User: Here is the target, a DUF695 domain-containing protein from Cytophagales, or possibly one domain of it: MSYDFAIVGGTFNSYTFQTANLIVYEVKFKPTPYLFGESSSFAPHVYEFSIIVANNPTAANPAFDDRTSHTIAAIFTSFFNRSDELIIIYICDSSDGRQLTRKRKFNSWFYSFVDEDFVKYDDILRDVNGEKYPVALILKEQNPYKAQIISEFIALIGGYNVGK

And here is the starting design, an 82-residue minibinder: MSKKEEALKLLKEIIEIAKEIGDKELVEDAEELYEEVKKVSESEEEILEMLIDELKDIAETAGREGIRARFPLRPWRRFLRQ

Predicted structure:
């Protein structure tokens, strides 16, 4: 069972919902056609997926309960019902140093709640100090650009890790 | 203010935030993108508007989201050089 969510829309395709303990989440699908070059036929289908705690009136880190997980999965499915061509990049928030914890939560959510039609390919961005930042490519198994985008994702992350 | 001037202003704001938080990679990537934006024709209004939307998001999150703020800057630099 999921919470009711609101479609906010806008250029970042935002959704919001509030949990029973009054935590507000924002889920965004930001268009990122620039990531792989505008000449690529799949560029218009590329989005960055993000889950943001917009407000947390509790004293604790938010629990990722089943109802929240179902809500985010419903939002994810609702956005991607439009097309088999959609391509997702997910980058774990790293601002507080908890990106590895966020990776584990995201993986648990993905494999527990997201339709088996979606597949995920994981990689790691590295900064000059050796810090690791998990990233993921998500798309439907039936996506006509699947082989091409996987190759481009590997090249994108590899190029970032080698340097400018 | 033109769209080009707005993009350059947002990049300066991102650079100042990056310096305050000590994120040297964000400084470098934002400075390199700044130099590429200077070369963009003012007539590229659609590209500049898309960039401005991205830079507003980055400026809003630069002190809070780490790699997510830095990640788009190199792809944008590459995109504009074509």

How does it sit?

Expert: All structures and binding outcomes here are computational predictions, not experimental measurements. The binder's fourth helix supplies most of the contact. Its Phe71 lies among the target's Leu35, Ile91, Leu125, Leu156, Ile157 and Tyr160, while its Pro72, Pro75, Trp76 and Phe79 gather around the target's Tyr34. From the third helix, Glu54 pairs with the target's Lys30, and Asp57 with Lys28 and Lys30. Each trial is compared with the baseline, the best design so far.

User: What does E28N do in the first trial?

Expert: It ranks higher and becomes the baseline. Neither glutamate nor asparagine at this second-helix position keeps hold of the target, and the binder's Arg74 stops resting against the target's Tyr160. The contacts don't explain the gain.

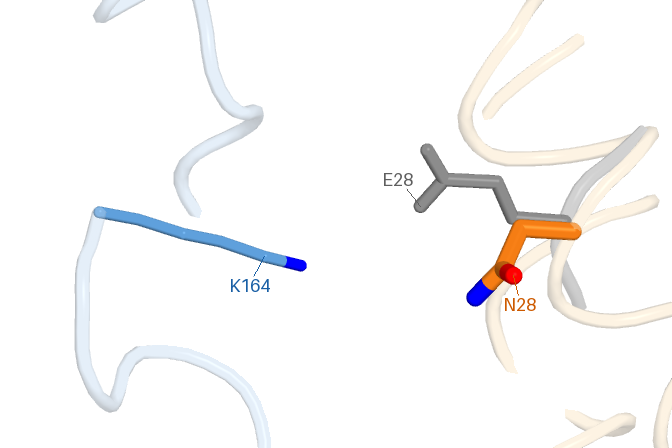
E28N near the target's Lys164, with the old side chain gray, the new one orange and target residues blue. Only one of the repeated predictions is pictured each time, with dashes for its possible hydrogen bonds; the description keeps to bonds found in a majority of the models.

User: What about E54M with R64M?

Expert: The calculation strongly disfavors the pair and finds no reliable pose. Methionine cannot reproduce Glu54's salt bridge to the target's Lys30 or its hydrogen bond to Tyr34. Arg64 meets the target's Ser95 through backbone atoms, so position 54 is the likelier cause, though the substitutions aren't separated.

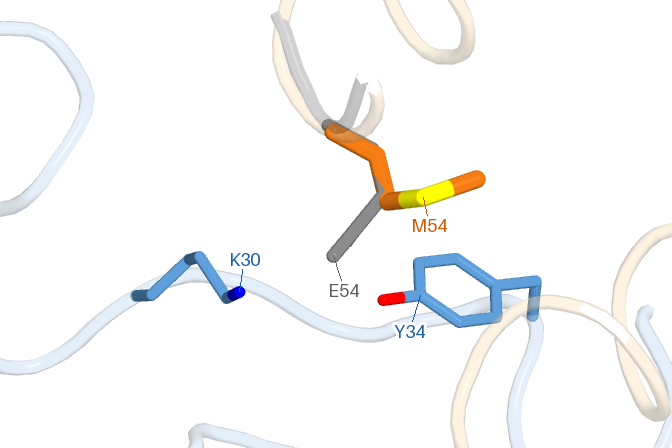
E54M laid onto the earlier pose, beside the target's Lys30 and Tyr34.

User: And R70Y?

Expert: It ranks far lower, with no dependable placement on the target. The binder's Arg70 forms a salt bridge with the target's Asp127 in the baseline, and a rigid, neutral ring may suit that spot poorly.

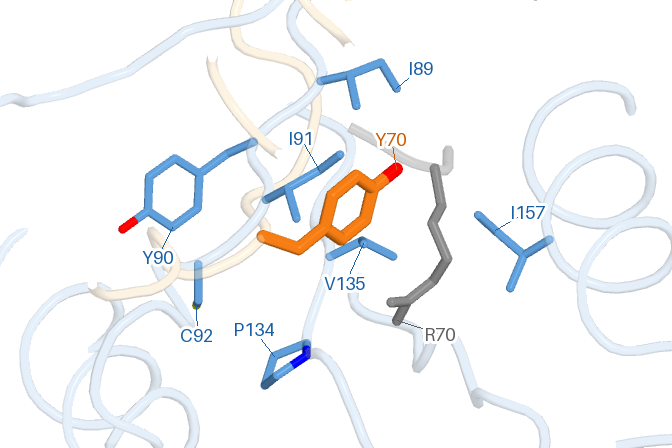
R70Y laid onto the earlier pose, with target residues including Ile89, Ile91 and Ile157.

User: How do I67V and P72F fare together?

Expert: They are predicted to strengthen binding, and both join the baseline. Val67 keeps isoleucine's contacts with the target's Leu125, Tyr133 and Tyr160. Where Pro72 meets only the target's Tyr34, Phe72 also reaches Thr32, Leu35, Glu48 and Ile91. That wider coverage plausibly helps, but the credit belongs to the pair. The binder's Arg70 loses its salt bridge, so that bond appears dispensable.

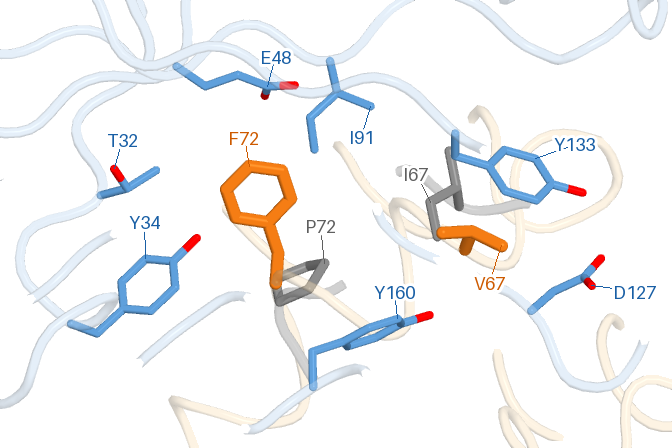
I67V and P72F, with target residues including Tyr34, Ile91, Tyr133 and Tyr160.

User: What happens with F71N?

Expert: It is expected to hurt badly, and no trustworthy pose emerges. The binder's Phe71 fills a hydrophobic pocket between the target's strands and a helix. Small, polar asparagine would probably leave it underfilled and bury an amide with few partners.

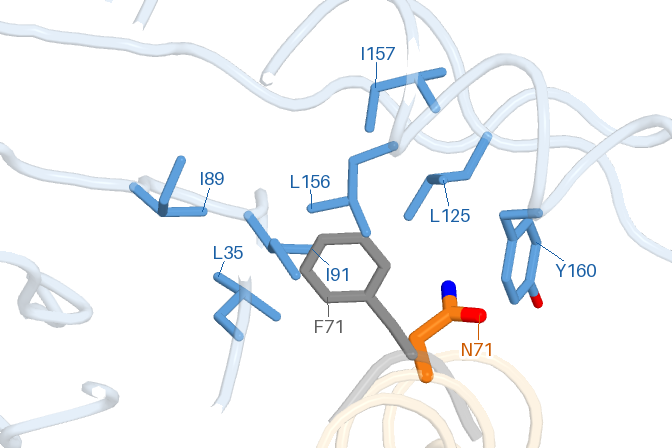
F71N laid onto the earlier pose, among target residues including Leu35, Ile91 and Leu156.

User: And E54K?

Expert: This ranks lower. Lys54 still leans on the target's Tyr34 and finds a salt bridge with Glu48, but it gives up glutamate's bonds to Lys30 and Tyr34. The binder's Asp57 also loses the target's Lys28. An acid seems the better match for this lysine-bearing strand.

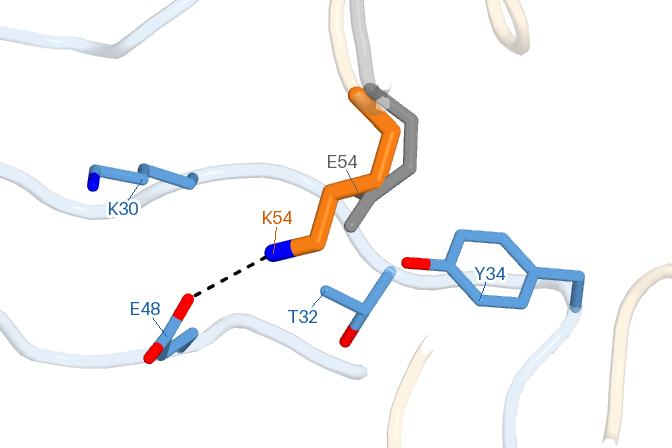
E54K beside the target's Lys30, Thr32, Tyr34 and Glu48.

User: What does W76V do?

Expert: The ranking is essentially unchanged, so the baseline keeps tryptophan. Trp76 rests on the target's Tyr34, whereas valine makes no lasting contact. The binder's Met50 shifts from the target's Pro33 to Tyr34, which may compensate.

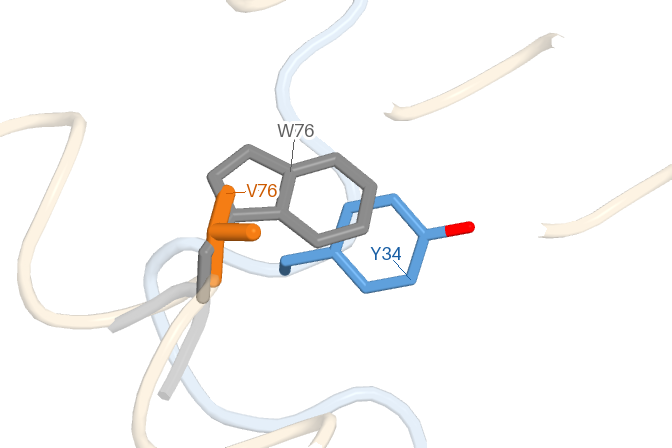
W76V beside the target's Tyr34.

User: How about R68K with R74N?

Expert: Together they are predicted to weaken binding. Lys68 preserves arginine's salt bridge to the target's Glu48. Asn74, however, loses both the packing against the target's Tyr160 and the hydrogen bond to its backbone. The binder's Asp57 also lets go of the target's Phe12 and Lys28. Neither substitution can be blamed alone.

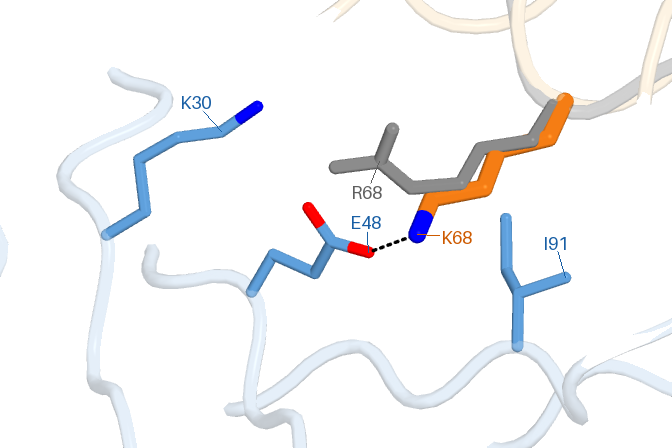
R68K with the target's Lys30, Glu48 and Ile91.

User: And E65K with F72L?

Expert: The calculation disfavors this pair. In the binder's loop, Glu65 lies against the target's Ser95 and near the like-charged Asp93, while Lys65 only brushes Ser94 and Ser95. Leu72 merely grazes the target's Lys30, Leu35, Glu48 and Ile91, in the area phenylalanine covers well. Leucine may be too small, although the loop change could also contribute.

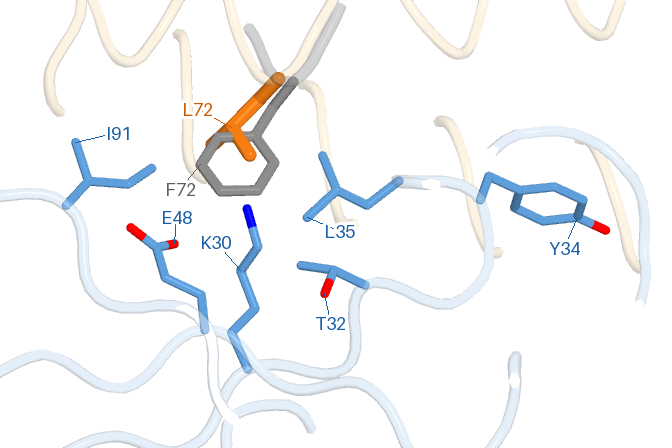
F72L among the target's Lys30, Thr32, Tyr34, Leu35, Glu48 and Ile91.

User: What comes of P75W?

Expert: It ranks far lower and yields no credible pose. The binder's Pro75 tucks against the target's Tyr34 and Leu35, where there is probably too little room for tryptophan.

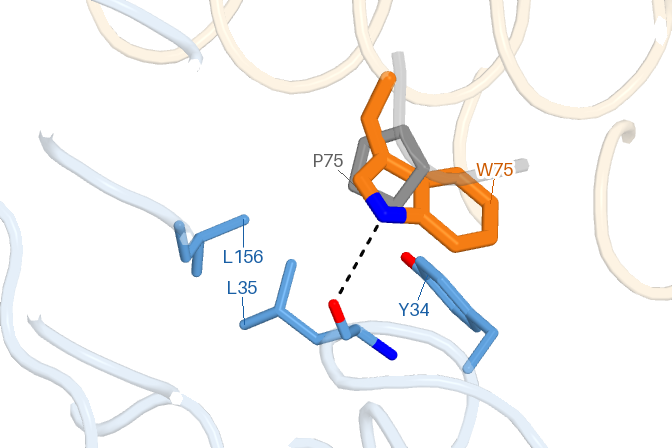
P75W laid onto the earlier pose, near the target's Tyr34, Leu35 and Leu156.

User: What about R74I?

Expert: It is expected to help, and it enters the baseline. Ile74 gives up arginine's backbone hydrogen bond with the target's Tyr160 but still packs against that residue. The binder's Glu25 also gains a salt bridge to the target's Lys164. Since asparagine makes no lasting contact at position 74, nonpolar coverage of the tyrosine may matter more than the hydrogen bond.

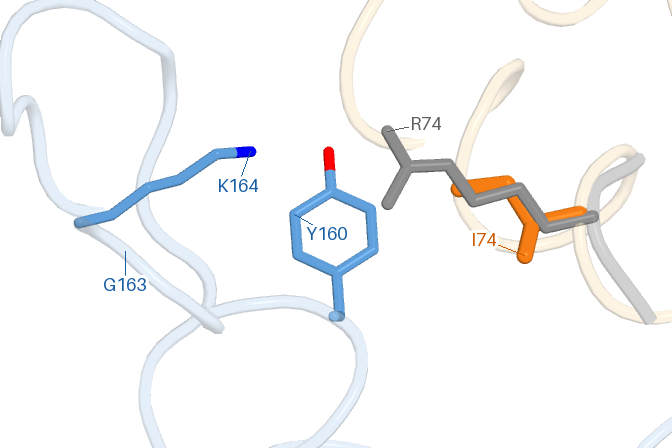
R74I beside the target's Tyr160, Gly163 and Lys164.

User: And P75A?

Expert: It ranks about level, and proline stays. Ala75 touches the target's Tyr34, where the baseline's proline touches Leu35. Taken with the tryptophan result, this suggests that small size matters more than the proline ring.

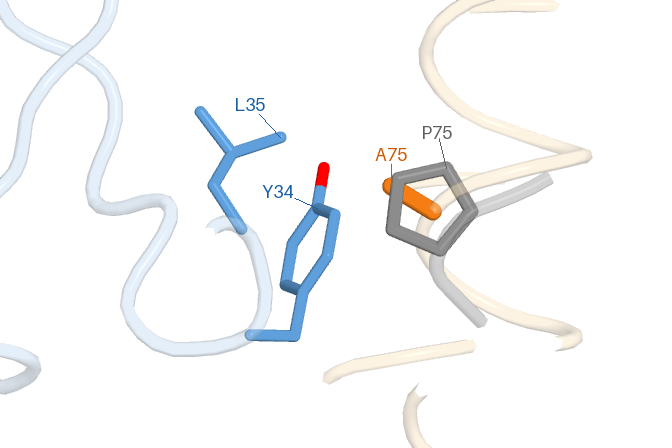
P75A beside the target's Tyr34 and Leu35.

User: What does G66P do?

Expert: The calculation favors it, and it is carried forward. Gly66 has no stable contact and Pro66 only skims the target's Asp93, but the neighbors rearrange. The binder's Glu65 gains a salt bridge to the target's Arg102, while the backbones of the binder's Arg64 and Val67 hydrogen-bond to the target's Ser95 and Asp93, respectively. Proline suits the start of a helix and may steady this turn.

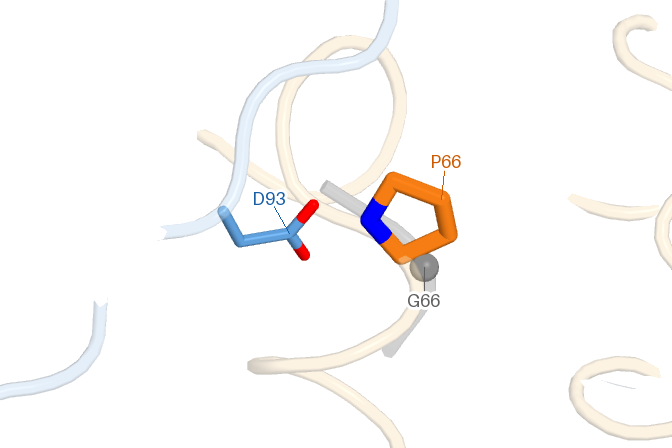
G66P beside the target's Asp93.

User: How does F71Y fare?

Expert: It is predicted to weaken binding greatly. Tyr71 touches the same target residues as phenylalanine, a set that now includes Ile89, yet the bonds gained with the binder's Pro66 disappear. The extra hydroxyl is probably costly to bury in so nonpolar a pocket.

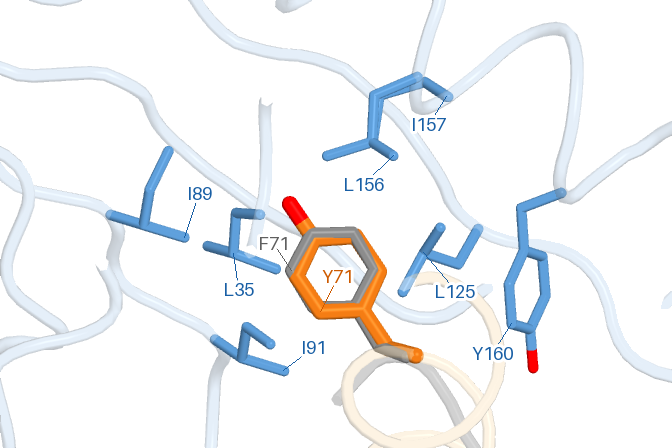
F71Y among target residues including Leu35, Ile89, Ile91 and Tyr160.

User: And D53V?

Expert: The calculation shows no real preference, so aspartate remains. In the third helix, Asp53 just skirts the target's Thr11 and Phe12, while Val53 settles against Phe12. That added contact brings no evident gain.

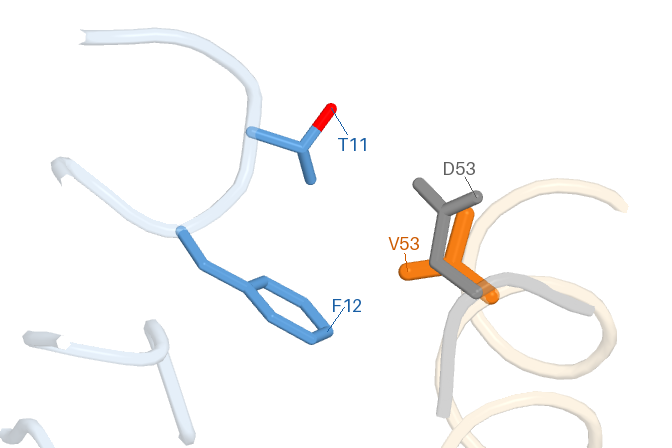
D53V beside the target's Thr11 and Phe12.

User: What about F79Y?

Expert: It ranks much the same and isn't adopted. Tyr79 keeps phenylalanine's contact with the target's Tyr34 and adds one with Glu38. The hydroxyl is presumably tolerated because it lies at the edge of the interface, within reach of water.

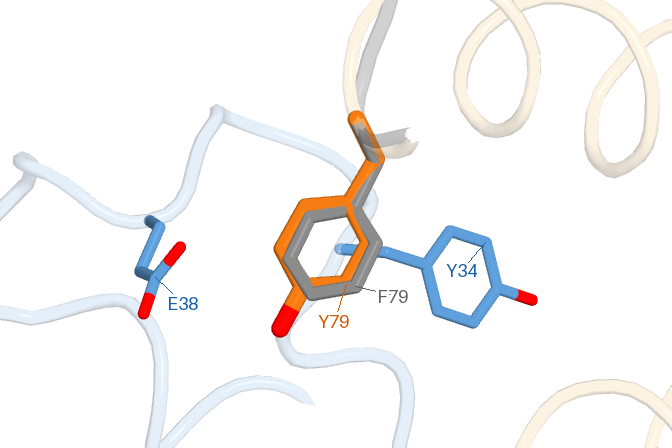
F79Y beside the target's Tyr34 and Glu38.

User: What happens with F71I?

Expert: It is strongly disfavored by the calculation. Ile71 retains the target's Ile91, Leu125 and Leu156 but no longer reaches Leu35, Ile89, Ile157 or Tyr160. The binder's Glu54 also loses the target's Tyr34. Hydrophobicity seems insufficient without the ring's size and shape.

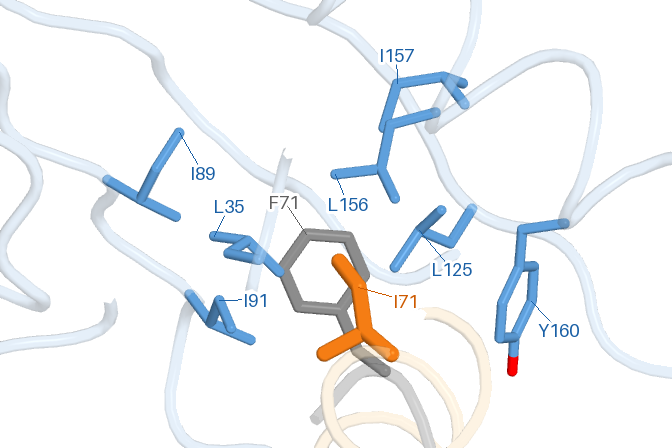
F71I among target residues including Leu35, Ile91, Leu125 and Leu156.

User: And F71N on the current baseline?

Expert: Once again it ranks far lower, with no reliable pose. The substitutions adopted since its earlier trial apparently cannot replace the packing of the binder's Phe71 in the pocket.

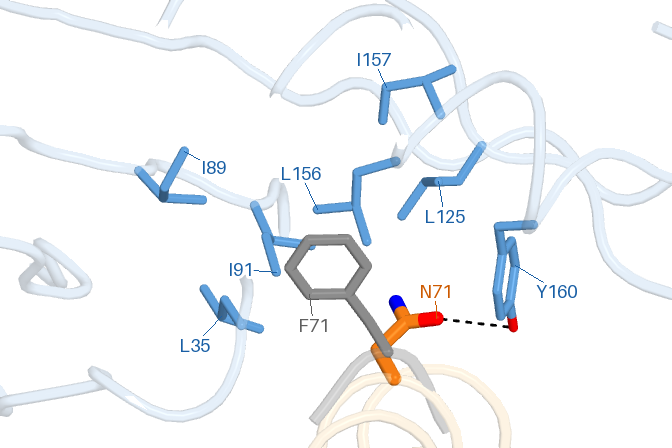
F71N laid onto the earlier pose, among target residues including Ile89, Leu125 and Ile157.

User: Which design is best overall?

Expert: The one carrying E28N, G66P, I67V, P72F and R74I. It ranks far above the start, and its interface is predicted with confidence.

Its sequence is: MSKKEEALKLLKEIIEIAKEIGDKELVNDAEELYEEVKKVSESEEEILEMLIDELKDIAETAGREPVRARFFLIPWRRFLRQ

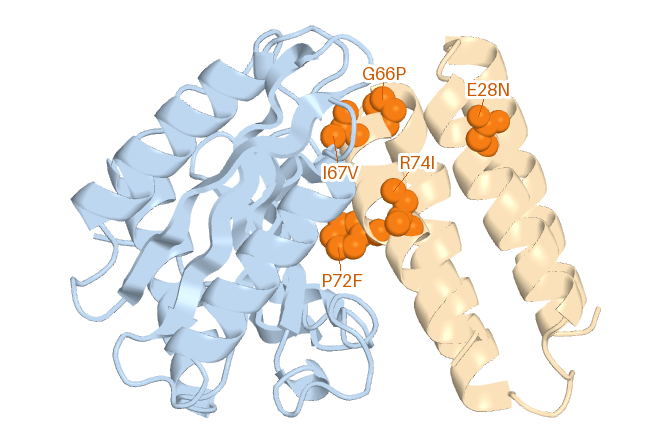
The whole final complex, with the target pale blue, the binder pale orange and side chains that differ from the start as orange spheres.

User: What does this target want from a binder?

Expert: Above all, the predictions favor phenylalanine at binder position 71, filling the target's pocket of Leu35, Ile89, Ile91, Leu125, Leu156, Ile157 and Tyr160. Around it they favor nonpolar side chains: isoleucine at binder position 74 against the target's Tyr160, and valine at 67 with phenylalanine at 72, a pairing judged only together.

They also favor an acid at binder position 54 facing the target's Lys30, proline at 66 beside the target's Asp93 loop, arginine over tyrosine at 70, and a small residue at 75. Binder positions 53, 76 and 79 tolerate the substitutions tried. The changes to avoid, by these predictions, are a polar, smaller or hydroxyl-bearing side chain at 71, a charge reversal at 54 and bulk at 75.